Interviewer: The target is the gliding motility-associated lipoprotein GldH from Phocaeicola coprophilus: MLILLGSCRSDTAYHVYQSVAASGWGRQDTLVYELPASLSPGRYLVEIGLRNTSEYAYRDIWLALLSGQGVIPEDAVSSGRGSNLQADSCAFRADTLHLYLADQYGRWLHDGISGSLYQSEWPAVAVCLVDSVSDKPRTLRLVHLMKDTALRGISDVGLRFSIAPVRHQSGERQTAGS

The starting design is a 67-residue minibinder: NLKDSEKPSPLEIAVRRLELSLDMFLESIEKSGGKMSKEEIKKQMKELMPQMEEVIELYKEELAQNQ

Backbone model:
């Protein structure tokens, strides 16, 4: 009974992990994520997942997430570019992301999922608007911005789109009056 | 044991973003199979101009800081 109530917080519409080469995730290795044509227009929370081994040498990672036509980060539309700026006039936009996998003492923030493999997920790294289906694929691209030519210790990178909750009727819950 | 990453500079980020945008543009031309008109190509090239301008301005800022 109560489990059904807890499961209605997000609605996953797309969730894909891609493997990177065991020799390392190259700086020029772009991960391309293609949204299905059946994905409905609307607002989506974009979440990033990483799987790493204990070989990963850093507490953190810098990433760039680039959206193409039909997928516009919500802040690009509302960036204050003035009323004459259209979302399609900024067809290519990258968000720079700084994410932590370990705490200040070097301990992985999440438990291992199998042996020496760890998985981190960062909900709501972006809110994106997905428009009507066009005759062109709707894609996102992810690259790392680390100095390493080949970044070792990352095994899989995931992207998840979930239907965003109603943004702002003050986040109103029935208990907002207490 | 674990290192802190070296933060990419604003210029490095802008150059990388432009690089990716150009790759996407060139890929769209190739995948169009000749369907993309010269006018559409020119339009998309003009949409890349703000990113090029950002790179130039960030480069100028770095030069000014080094003086």
């Amino acid at each position: 009974m109560l489990i059904l109530l807890g499961s209605c917080r997000s609605d996953t519409a797309y969730h894909v992990y891609q493997s990177v080469a065991a020799s390392g995730w190259g700086r020029q290795d772009t991960l391309v994520y293609e949204l299905p044509a059946s994905l409905s227009p609307g607002r989506y929370l974009v979440e990033i997942g990483l799987r790493n081994t204990s070989e990963y040498a850093y507490r953190d990672i810098w990433l760039a997430l680039l959206s193409g036509q039909g997928v516009i980060p919500e802040d690009a539309v509302s960036s204050g570019r003035g009323s004459n700026l259209q979302a399609d006039s900024c067809a290519f936009r990258a968000d720079t992301l700084h994410l932590y996998l370990a705490d200040q003492y070097g301990r992985w923030l999440h438990d291992g999922i199998s042996g020496s493999l760890y998985q981190s997920e960062w909900p709501a790294v972006a809110v994106c608007l997905v428009d009507s289906v066009s005759d062109k694929p709707r894609t996102l691209r992810l690259v790392h911005l680390m100095k390493d030519t080949a970044l070792r210790g990352i095994s899989d990178v995931g992207l998840r789109f979930s239907i965003a909750p109603v943004r702002h009727q003050s986040g109103e819950r029935q208990t907002a009056g207490s | 044991n674990l290192k802190d990453s070296e933060k990419p500079s604003p210029l490095e980020i802008a150059v990388r973003r432009l690089e990716l945008s150009l790759d996407m543009f060139l890929e769209s031309i190739e995948k169009s199979g000749g369907k993309m008109s010269k006018e559409e190509i020119k339009k998309q090239m003009k949409e890349l101009m703000p990113q090029m301008e950002e790179v130039i301005e960030l480069y100028k800022e770095e030069l000014a800081q080094n003086q």

Where do they meet?

Designer: The binder's N-terminal loop runs along target residues Ala57 to Trp62. Its first helix lies across a sheet bearing the target's Leu66, Phe92, Ala94 and Val143. Nothing here is measured in a lab: structures and outcomes alike are computed.

Interviewer: What is your best estimate of how D4S+S5H affects binding?

Designer: It preserves binding, by this estimate. In the binder's loop, Ser4 replaces a salt bridge to target Arg59 with a hydrogen bond. His5 gains packing on target Tyr58 and Lys147, but binder Glu12 loses its salt bridge to that lysine. Gains and losses may cancel. The starting design remains the incumbent.

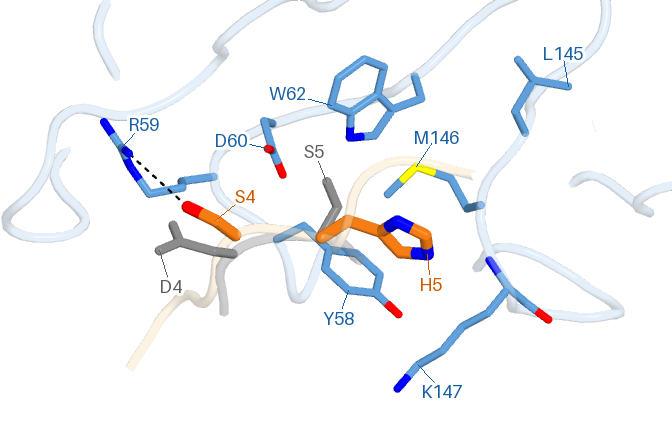
D4S+S5H near target Arg59, Trp62 and Lys147, with old side chains gray, new ones orange and target residues blue. These views use one predicted model apiece and draw its polar contacts as dashes; some don't hold up in repeat predictions, and the text doesn't count them.

Interviewer: Is P8L a gain-of-affinity substitution?

Designer: No, predicted affinity falls, so proline stays. Pro8, in the same loop, rests on target Trp62 and Leu145. Leucine keeps Leu145 and reaches Lys147 but leaves the tryptophan. Proline's ring may both fit that surface and stiffen the loop.

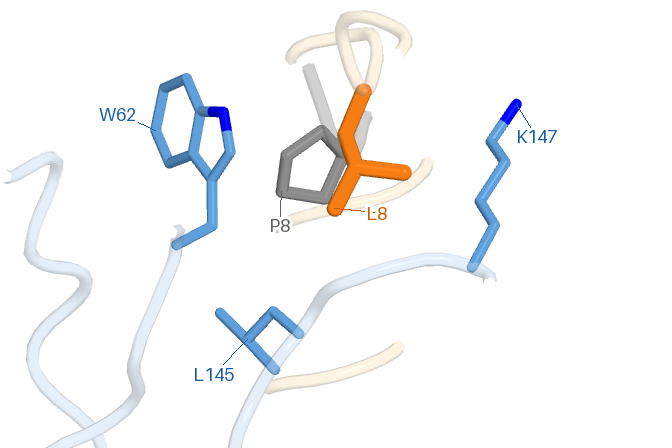
P8L beside target Trp62, Leu145 and Lys147.

Interviewer: State whether R16K+K43R is favourable or unfavourable for binding.

Designer: Favourable in the prediction, and this variant becomes the incumbent. In helix 1, Lys16 keeps arginine's hydrogen bond to the target's Arg27 backbone and its packing on Val143 and Leu145. In helix 2, Arg43 only grazes target Asp88. Binder Leu20 and Leu48 gain contacts with target Thr30 and Phe92, respectively. The helices may sit better, but neither substitution can be credited alone.

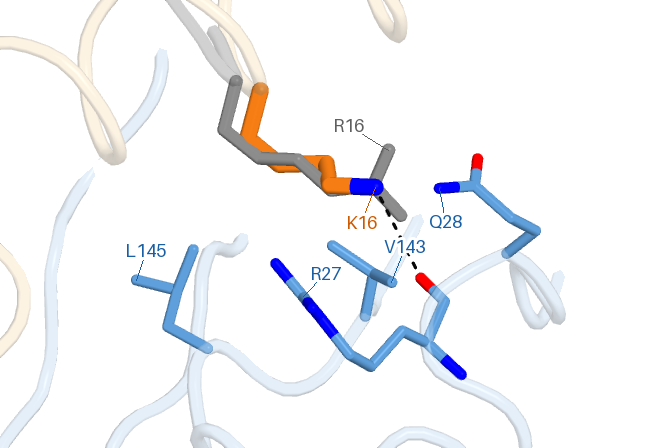
R16K among target Arg27, Gln28, Val143 and Leu145.

Interviewer: Would you estimate that K3Q+S9V strengthens, weakens or preserves binding?

Designer: Weakens, by this estimate, so the pair is dropped. Gln3 retains the loop's backbone hydrogen bonds to target Ala57 and Arg59, and position 9 has no steady contact either way. Farther off, binder Leu20, Ser21 and Met24 each lose a contact, which suggests an indirect effect on helix 1.

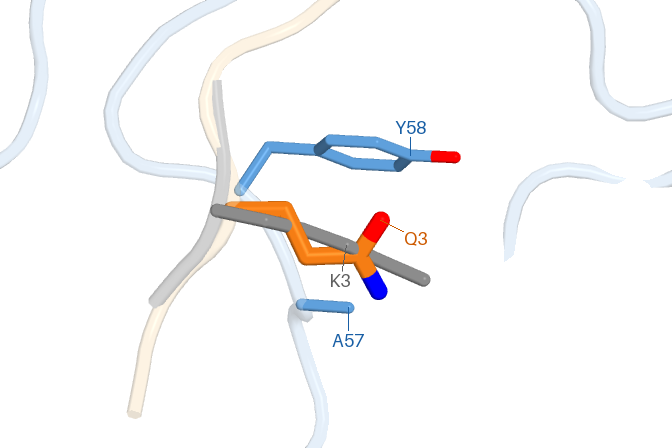
K3Q beside target Ala57 and Tyr58.

Interviewer: Does K3R alone gain affinity?

Designer: No, predicted affinity is essentially unchanged, and Lys3 stays. Arginine keeps the charge and backbone bonds while adding a hydrogen bond to target Tyr58. The main chain probably does most of the work here.

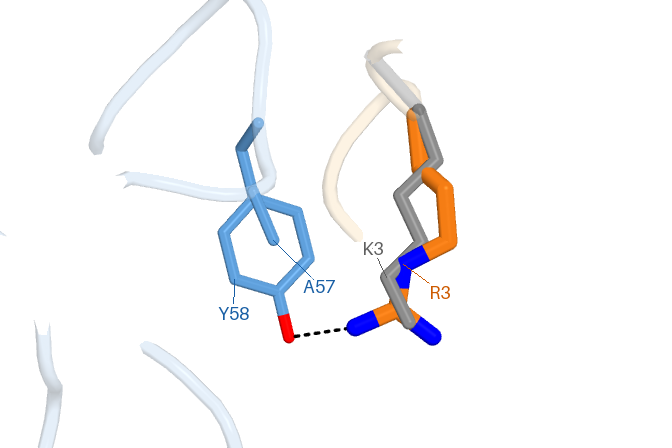
K3R beside target Ala57 and Tyr58.

Interviewer: Is M36D favourable or unfavourable?

Designer: Neither; it looks neutral in the model and is not kept. Met36, in the loop between the helices, has no lasting target contact. Aspartate forms a salt bridge with target Lys136, but an exposed ion pair may gain little over contact with water.

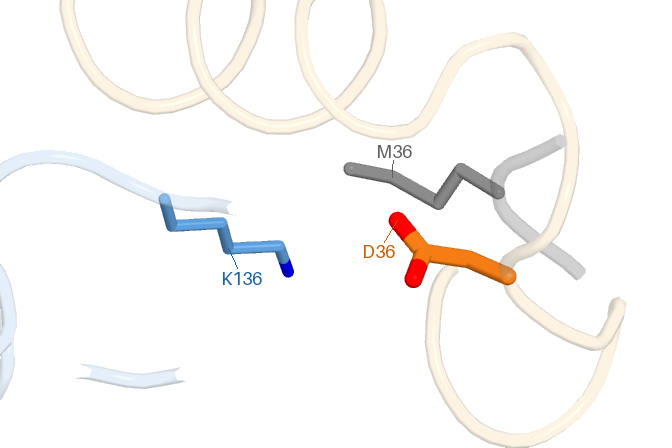
M36D near target Lys136.

Interviewer: What is your estimate for K7G+E47Y?

Designer: Weaker predicted binding, so the incumbent stands. Binder Lys7 lies against target Trp62, which glycine hardly reaches. In helix 2, Tyr47 trades glutamate's contact with target Phe92 for packing on Ala91 and a hydrogen bond to Asp88. Reduced contact with either aromatic ring, or a looser loop, could be responsible.

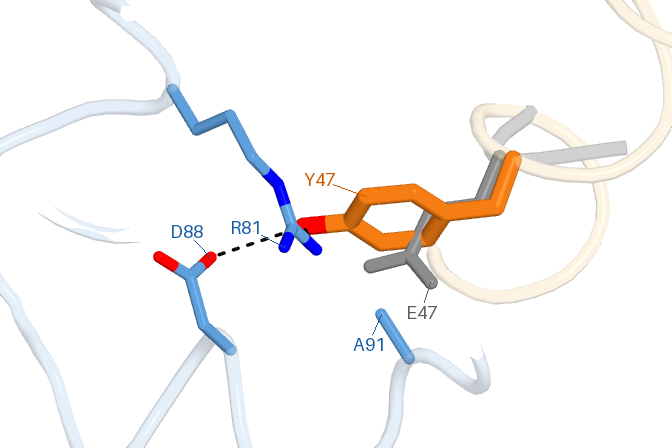
E47Y near target Asp88 and Ala91, with the old binder laid onto the new pose.

Interviewer: Does I13S improve affinity?

Designer: No, it reduces predicted affinity and is discarded. Both side chains at this helix 1 position only brush target Thr96 and Leu145, so contacts do not explain the loss. Serine might support the helix less well.

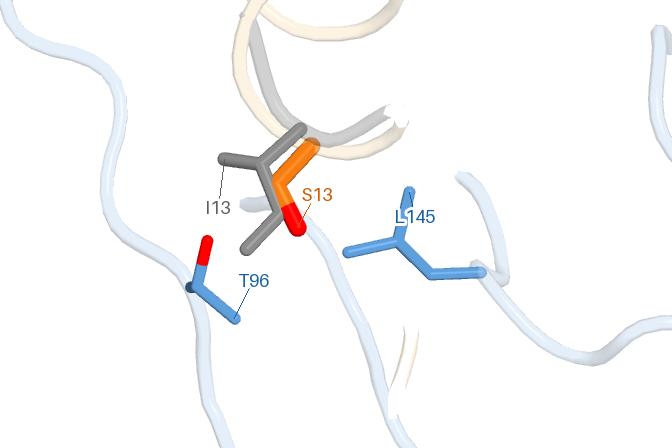
I13S near target Thr96 and Leu145.

Interviewer: State whether R17L is favourable or unfavourable.

Designer: Unfavourable, as modelled, so it is not adopted. Leucine sits against target Ala94 from helix 1, just as arginine does, while binder Leu48 loses target Phe92. A purely hydrophobic side chain may be a poor match beside the target's polar Thr96.

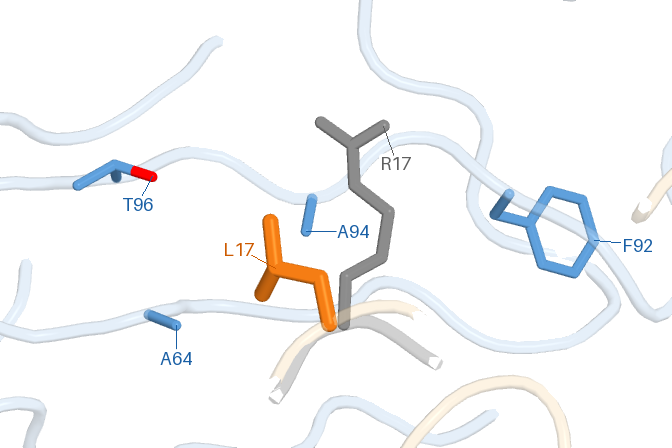
R17L near target Ala64, Phe92, Ala94 and Thr96.

Interviewer: Does D4E+P8V strengthen, weaken or preserve binding?

Designer: It weakens binding greatly, by this estimate, and the incumbent holds. Glu4 keeps the salt bridge to target Arg59 and hydrogen-bonds to Tyr100, but approaches the like-charged Asp60. Val8 retains proline's partners, yet binder Lys7 loses target Trp62. Repulsion or lost loop rigidity could contribute. Both variants replacing Pro8 fare worse, though this one cannot isolate the cause.

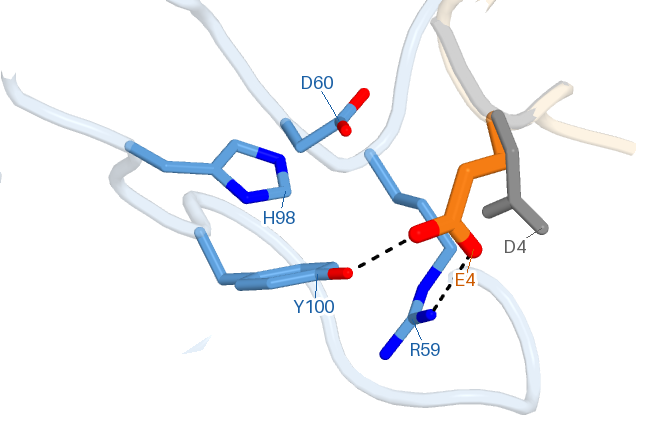
D4E among target Arg59, Asp60, His98 and Tyr100.

Interviewer: Is L48N a gain-of-affinity substitution?

Designer: No, affinity is predicted to drop, so leucine stays. From helix 2, Leu48 leans on target Phe92, whereas asparagine makes no steady contact. That ring appears to need a hydrophobic partner here.

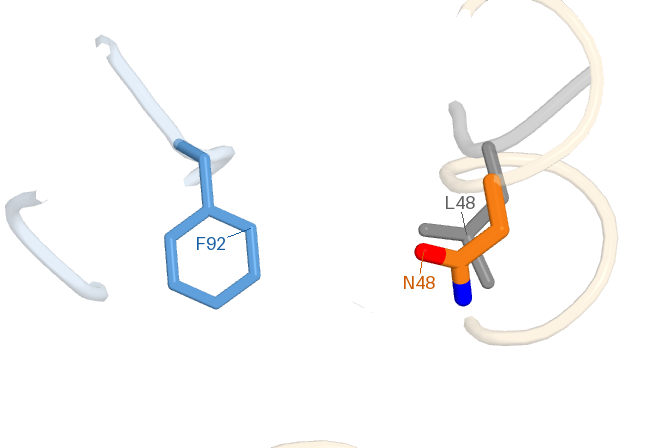
L48N beside target Phe92.

Interviewer: Is R17H favourable or unfavourable?

Designer: Favourable in the prediction, making it the new incumbent. Histidine keeps the contact with target Ala94, extends it to Asp95 and hydrogen-bonds to Thr96. Helix 2 also gains hydrogen bonds, from binder Gln44 to target Gln69 and from binder Glu47 to the target's Ala91 backbone. A compact polar ring seems to suit this strand better than long arginine or nonpolar leucine.

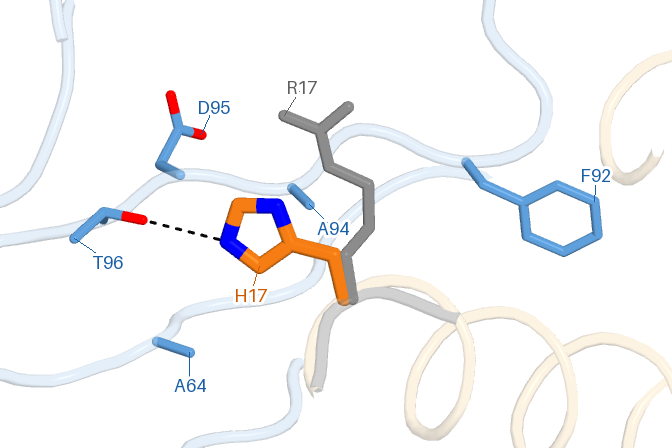
R17H near target Ala94, Asp95 and Thr96.

Interviewer: How would you estimate the effect of E6P+Q51M?

Designer: Predicted binding is preserved, and the incumbent is unchanged. In the loop, Pro6 contacts target Lys147 as glutamate does. In helix 2, Met51 gives up a marginal touch on target Phe92. Neither original side chain appears essential.

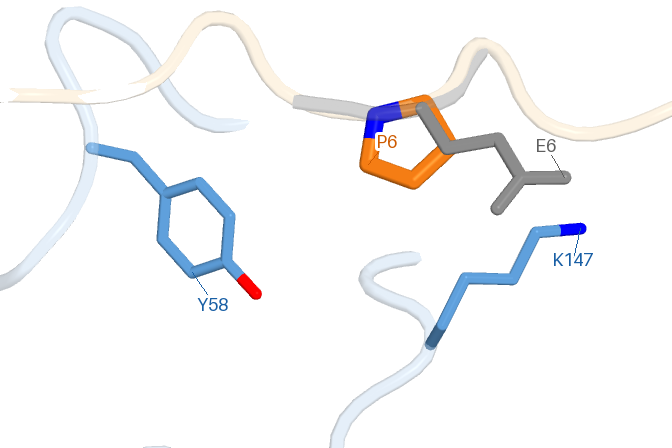
E6P near target Tyr58 and Lys147.

Interviewer: Does E47Q raise affinity?

Designer: No, computed affinity stays about level, so Glu47 remains. Glutamine keeps the packing on target Ala91 and Phe92 and the hydrogen bond to Ala91's backbone, adding another to Ser89's. The negative charge seems dispensable.

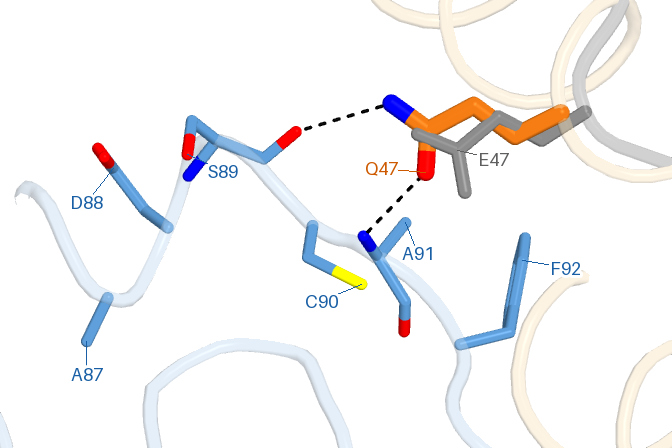
E47Q beside target Ser89, Ala91 and Phe92.

Interviewer: State whether N1S is favourable or unfavourable.

Designer: Neither; it is predicted to be neutral and is not kept. Neither asparagine nor serine at the binder's tip makes steady contact with the target.

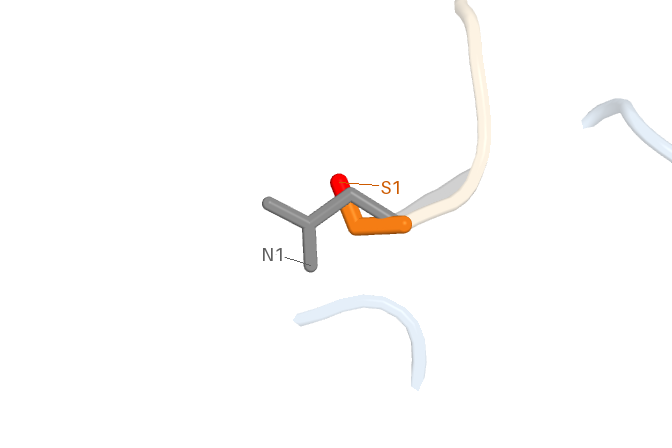
N1S, with no target residue close enough to be drawn.

Interviewer: Which design comes out best overall?

Designer: The one carrying R16K+R17H+K43R, which has a confidently modelled interface and is predicted to bind far better than the start: NLKDSEKPSPLEIAVKHLELSLDMFLESIEKSGGKMSKEEIKRQMKELMPQMEEVIELYKEELAQNQ

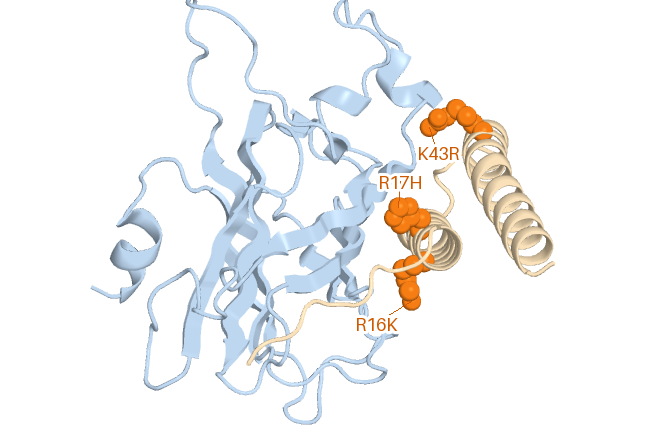
The final complex, with the target pale blue, the binder pale orange and side chains that differ from the start as orange spheres.

Interviewer: What does this target want from a binder?

Designer: The predictions favor a loop that pairs its backbone with target Ala57 and Arg59 through position 3, with Leu2 against target Tyr58 and Trp108, and Lys7 and Pro8 against target Trp62. Lysine or arginine serves at position 3, and a short polar or acidic side chain at position 4 meets target Arg59.

On helix 1, they favor histidine at 17, within hydrogen-bonding reach of target Thr96, and isoleucine over serine at 13. Lys16 belongs to the best design, though its benefit is not separated from Arg43's. Hydrophobic Leu20 and Met24 cover target Leu66, while Glu12 and Glu27 pair with target Lys147 and Arg141, although those four positions are never varied. On helix 2, the predictions favor leucine at 48 against target Phe92, and glutamate or glutamine at 47.

They argue against replacing Pro8, putting leucine at 17 or making position 48 small and polar, and against the pairs K3Q+S9V, K7G+E47Y and especially D4E+P8V. An extra polar contact at positions 3, 36 or 47 brings no predicted gain by itself.